# Side-chain replacements in a minibinder against a DUF2218 protein

The target is a DUF2218 domain-containing protein from Gammaproteobacteria.

Target sequence: MFRSTSHVRTESAARYVNRLCKHWGHKFEVELTPERGFIDFGDSNCELLAHPDHVLMILNSPDEDSLAHMQNVVADHLQRMANSESLEIAWQPAES

Starting binder sequence: SETVERRVARVQRAAREALRAVREGGGERAYERFRAFALEELRRIAASPDLSPRVKEILREAFAVLGGGEAESPEDRIEAIQKVLYELMFELIS

All structures and outcomes here are computational predictions, not experimental measurements.

## Step 1: M89→E

Binder M89, in helix 4, rests against target F28. Its replacement with glutamate is far inferior by the score, and the starting design remains the parent. The variant has no reliably predicted binding mode, probably because burying a charge against an aromatic ring is costly.

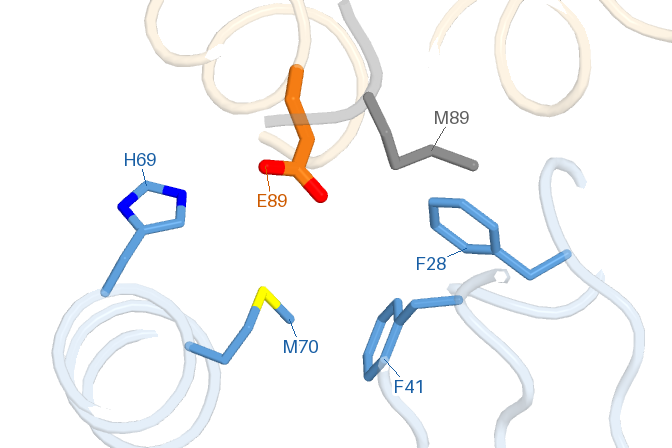
M89→E, with the old side chain in gray, the new one in orange, and target F28, F41, H69 and M70 in blue. Here and below, any dashes link polar atoms that lie close in one sampled model; the text goes by what most predictions agree on, which may be fewer bonds.

## Step 2: A9→V

Binder A9, in helix 1, only grazes target F41 and G42. Valine is superior by the score and is carried into the new parent. V9 packs against target F28, F41 and G42, while binder Y86 gains packing against target H69. The added methyl groups likely fill space that alanine leaves empty.

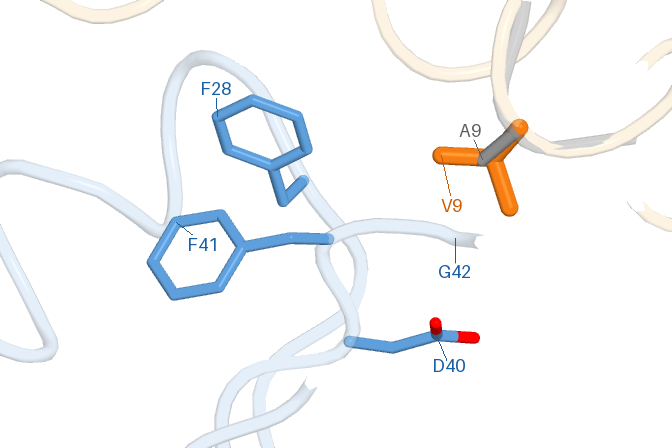
A9→V beside target F28, D40, F41 and G42.

## Step 3: R6→A/Q12→N

In helix 1, binder R6 hydrogen-bonds to the backbone of target G25 and F28, packs against K27 and F28, and forms a salt bridge with E29. Binder Q12 lies against target D43.

By the score, the pair is far inferior to the parent. The model cannot place it with confidence. Losing arginine's polar interactions is a plausible cause, although the shorter side chain at position 12 may contribute.

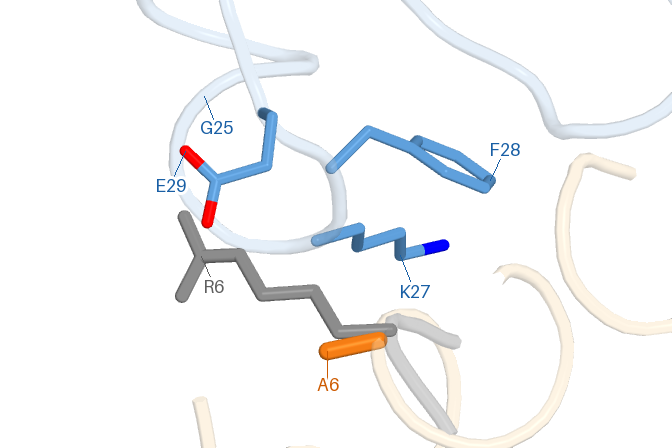
R6→A laid onto the parent's pose, with target G25, K27, F28 and E29.

## Step 4: R16→E/F90→S

Binder R16, in helix 1, forms a salt bridge with target D43 and a hydrogen bond to the G42 backbone. Binder F90, in helix 4, contacts target H69 and V73.

This variant proves far inferior by the score and is dropped. E16 makes no lasting contact. S90 touches and hydrogen-bonds to target H69 but misses V73, and binder Y86 loses its own bond to H69. Repulsion from target D43 and reduced nonpolar packing could each be responsible.

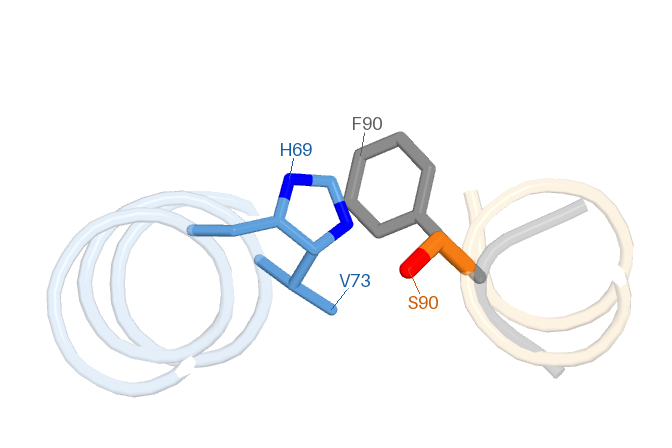
F90→S with target H69 and V73.

## Step 5: E5→L/I93→W

Binder E5, in helix 1, lies along target K27 and F28. Binder I93, in helix 4, sits among target F28, F41, M70 and V73.

The result is far inferior by the score, so the parent stays. No dependable complex emerges. Tryptophan may be too large for the hydrophobic pocket, and leucine removes a negative charge near target K27, but the effects cannot be separated.

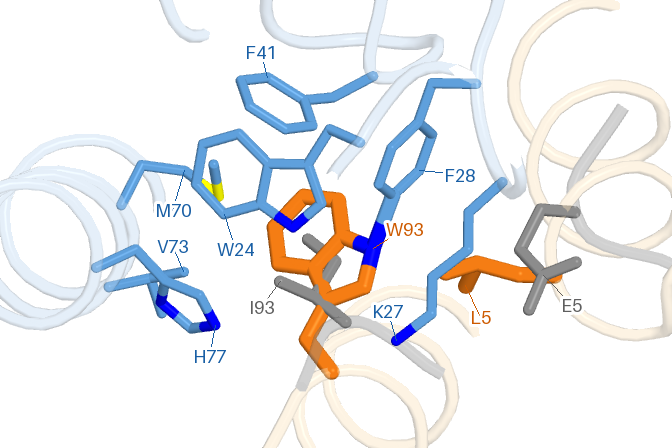
I93→W and E5→L among target W24, K27, F28, F41, M70, V73 and H77.

## Step 6: T3→P/Y86→M

Binder T3, in the N-terminal loop, hydrogen-bonds to the backbone of target K27. Binder Y86, in helix 4, touches target S66 and H69 and hydrogen-bonds to the latter.

Far superior by the score, this design becomes the parent. P3 packs against target K27, and M86 against D43, P62 and S66. Binder E5 gains a salt bridge with target K27, and binder F90 trades target V73 for S66 and M70. Binder R6 loses its bond to target G25, and binder I93 its contact with target F41. Proline may stiffen the approach to helix 1, while flexible methionine may let helix 4 settle differently. Neither can be credited alone.

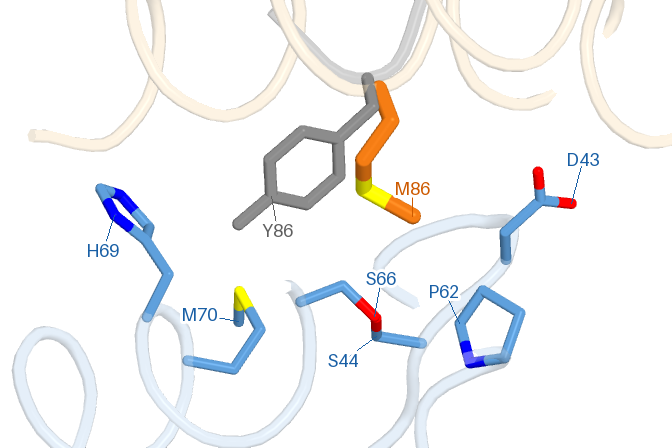
Y86→M with target D43, S44, P62, S66, H69 and M70.

## Step 7: E5→F

Binder E5 now pairs with the charge of target K27 while packing against K27 and F28. Phenylalanine is far inferior by the score and is not kept. The binder's placement becomes uncertain, suggesting that an aromatic ring cannot substitute for the charge pair.

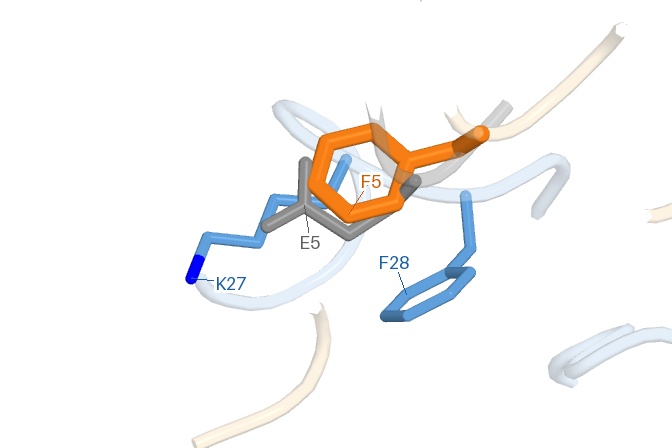
E5→F next to target K27 and F28.

## Step 8: E5→D/R16→Y

Both binder residues form salt bridges from helix 1, E5 with target K27 and R16 with target D43. The double replacement comes out far inferior by the score, with no trustworthy pose. Aspartate keeps the charge but may lack the reach, while tyrosine cannot replace arginine's positive charge. Either could explain the result.

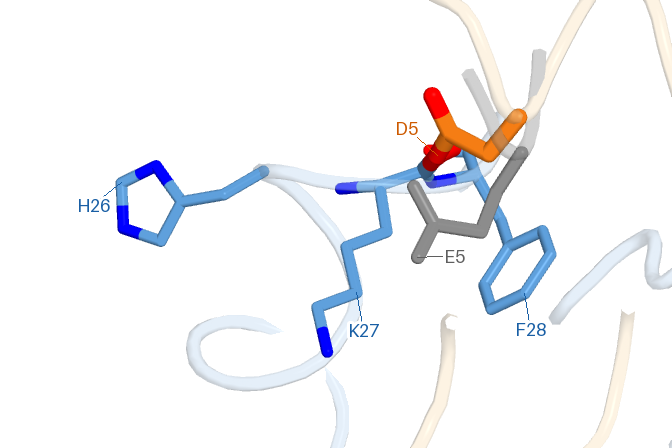
E5→D near target H26, K27 and F28.

## Step 9: A15→G/Y31→W

Neither binder A15, in helix 1, nor Y31, in helix 2, touches the target consistently. The variant is about equal by the score, and the parent is retained. Binder Q12 gains contact with target G42, but both new residues stay off the interface, which probably explains the tolerance.

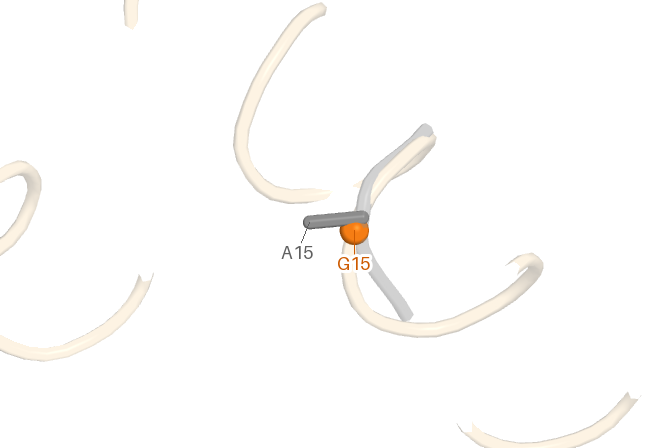
A15→G, with no target residue close enough to draw.

## Step 10: P3→A/V9→I

Binder P3 leans on target K27, and binder V9 fits against target F28, F41 and G42. Together these replacements are far inferior by the score and are discarded.

A3 only brushes target H26 and K27. I9 keeps valine's partners, but binder Q12 and R16 lose their hydrogen bonds to the backbone of target D43 and G42, respectively. The larger isoleucine may nudge helix 1 off this loop, although losing proline could matter as much.

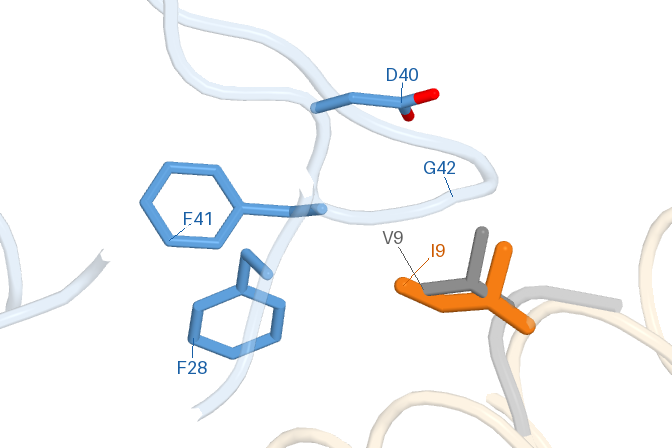
V9→I against target F28, D40, F41 and G42.

## Step 11: E87→Q

Binder E87 lies in helix 4 without a persistent target partner. By the score, glutamine is comparable, and the parent stands. Q87 also finds no partner, so the charge here appears unimportant.

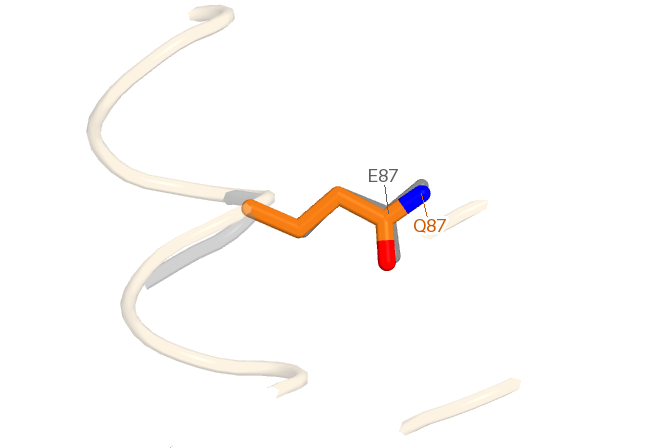
E87→Q, with no target residue within drawing range.

## Step 12: F37→E/F90→I

Binder F37, in helix 2, has no regular contact with the target, whereas binder F90 meets target S66, H69 and M70. The pair is superior by the score, and both replacements pass into the parent.

E37 stays off the interface, and I90 keeps target S66 and H69. Binder I93 regains target F41, and binder R6 gains a hydrogen bond to the target K27 backbone while leaving E29. Binder V9 loses target F41, and binder R13 its salt bridge with target D40. A smaller nonpolar residue at position 90 may help seat I93, but these mixed changes give no clear explanation, and E37 may contribute.

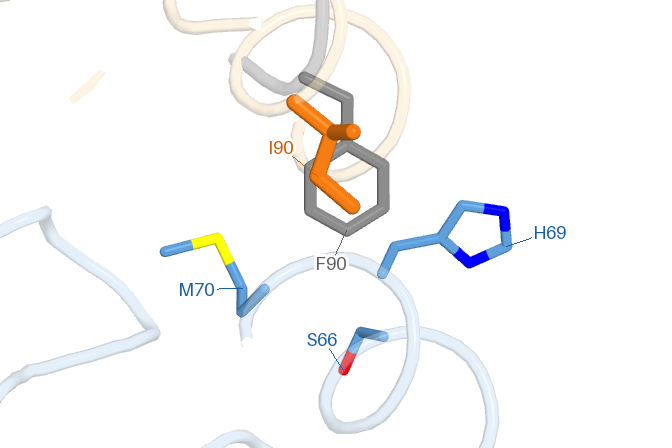
F90→I with target S66, H69 and M70.

## Step 13: E5→R

This replacement reverses the charge of binder E5, which touches target F28 and pairs with K27. Arginine is far inferior to the parent by the score. No convincing arrangement is predicted, plausibly because attraction to target K27 turns into repulsion.

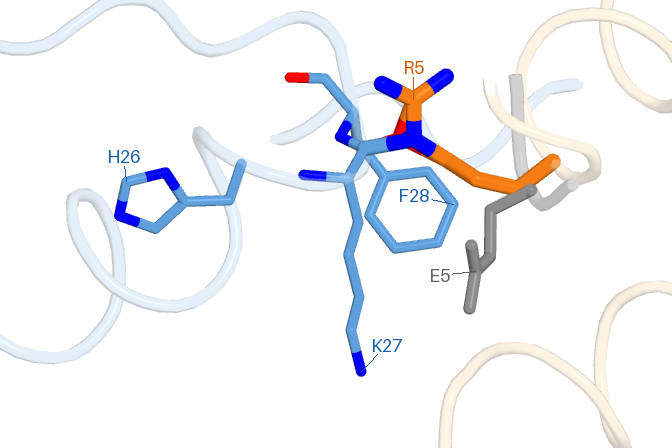
E5→R beside target H26, K27 and F28.

## Step 14: A47→R/M86→R

Binder A47, in helix 2, has no stable target contact, and binder M86 packs against target D43, P62 and S66. The variant is roughly level by the score and is not adopted.

R47 remains unengaged. R86 touches target D43 and P62, loses S66, and forms salt bridges with D43 and D63. The new charge pairs may only offset the lost packing and the cost of shedding water.

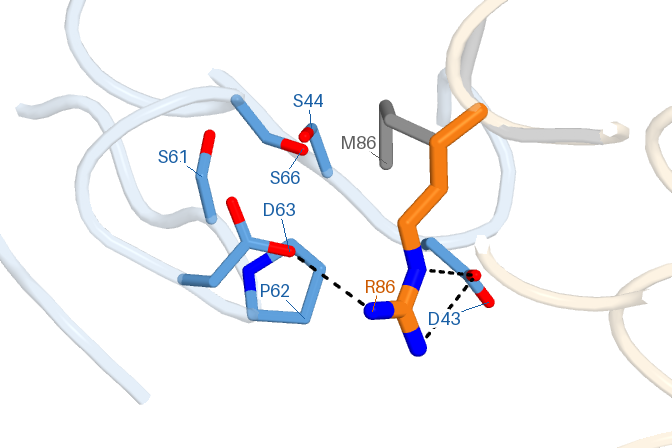
M86→R among target D43, S44, S61, P62, D63 and S66.

## Step 15: R6→I/I93→Q

Binder R6 hydrogen-bonds to the backbone of target K27 and F28, and binder I93 occupies the pocket of target F28, F41, M70 and V73. This combination is inferior by the score, leaving the parent in place.

I6 packs against target K27 and F28 without those bonds. Q93 hydrogen-bonds to target W24 and keeps F28 and V73, but loses F41 and M70. Both a nonpolar group at a polar site and an amide in a hydrophobic pocket may carry a cost.

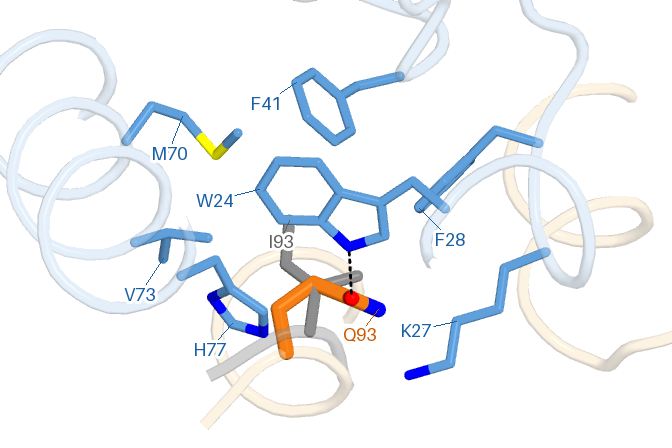
I93→Q with target W24, K27, F28, F41, M70, V73 and H77.

## Step 16: E70→R/E79→K

Binder E70, in a loop, and E79, in helix 4, make no sustained contact with the target. Reversing both charges leaves the design essentially unchanged by the score, and the parent is kept. The new residues likewise miss the target, the likely reason they matter little.

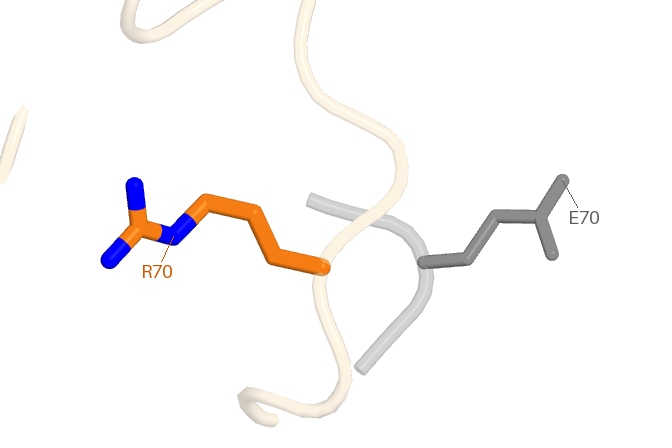
E70→R, with no target residue near enough to show.

## Step 17: R6→Y/Q12→Y

Both helix 1 residues hydrogen-bond to the target backbone, binder R6 at K27 and F28 and binder Q12 at D43. The tyrosine pair is far inferior by the score and is set aside.

The binder adopts a different pose, with Y6 on target P52 and Y12 on target T33, P34 and E35. Bulky rings probably cannot reproduce the original bonds at one or both positions.

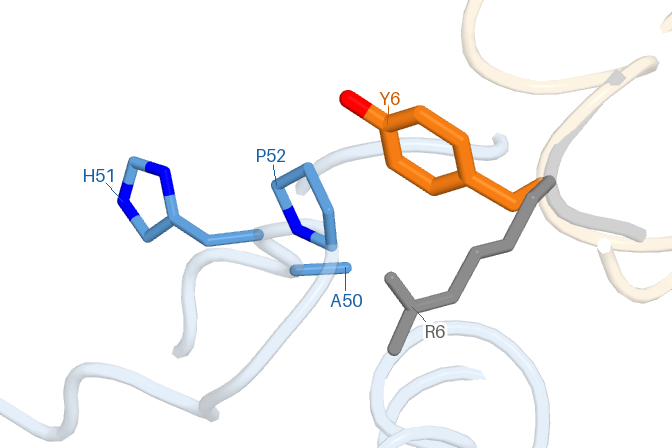
R6→Y with the parent laid onto the new pose, near target A50, H51 and P52.

## Step 18: E5→R/M86→F

Binder E5 forms its salt bridge with target K27, and binder M86 rests on target D43, P62 and S66. By the score this variant is far inferior, and its position on the target is unresolved. E5→R alone has the same effect in step 13, so little can be inferred about F86.

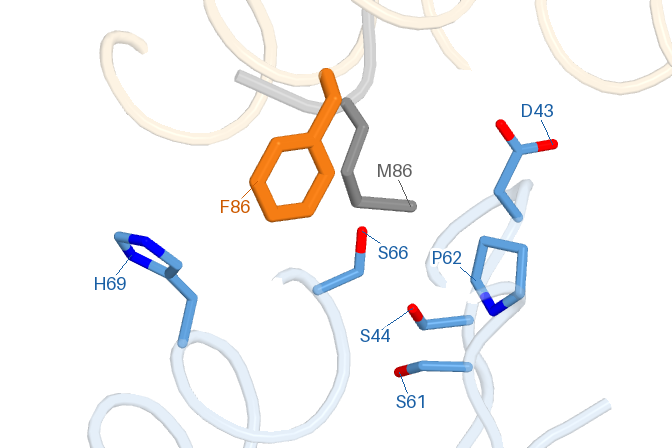
M86→F with target D43, S44, S61, P62, S66 and H69.

## Final design: T3→P/A9→V/F37→E/Y86→M/F90→I

The best design is the parent from step 12. It is far superior to the start by the score, and its interface is predicted with confidence.

Final binder sequence: SEPVERRVVRVQRAAREALRAVREGGGERAYERFRAEALEELRRIAASPDLSPRVKEILREAFAVLGGGEAESPEDRIEAIQKVLMELMIELIS

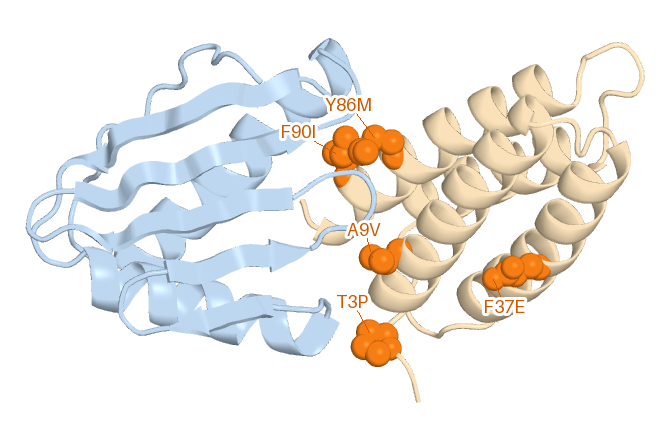
The final complex, with the target in pale blue, the binder in pale orange, and side chains that differ from the start as orange spheres.

## What the target favors in a binder

The predictions favor moderately sized nonpolar side chains around target F28. Binder V9, M89 and I93 all touch it, and I93 also reaches target F41, M70 and V73. Alongside them, binder I90 covers target S66 and H69, and binder P3 rests on target K27. Binder position 86 seems to suit a long, flexible residue, either methionine or arginine. The evidence for positions 3, 86, 90 and 93 comes only from paired replacements.

Polar residues on helix 1 hold the edges of this patch. Glutamate at binder position 5, opposite target K27, has the clearest support. Paired replacements also favor keeping R6 and Q12 for hydrogen bonds to the target backbone, and R16 opposite target D43.

The predictions disfavor glutamate at binder position 89 and phenylalanine or arginine at 5. Less certainly, they disfavor a very bulky or polar residue at 93, serine at 90 and isoleucine at 9. Replacements confined to positions away from the interface make little predicted difference.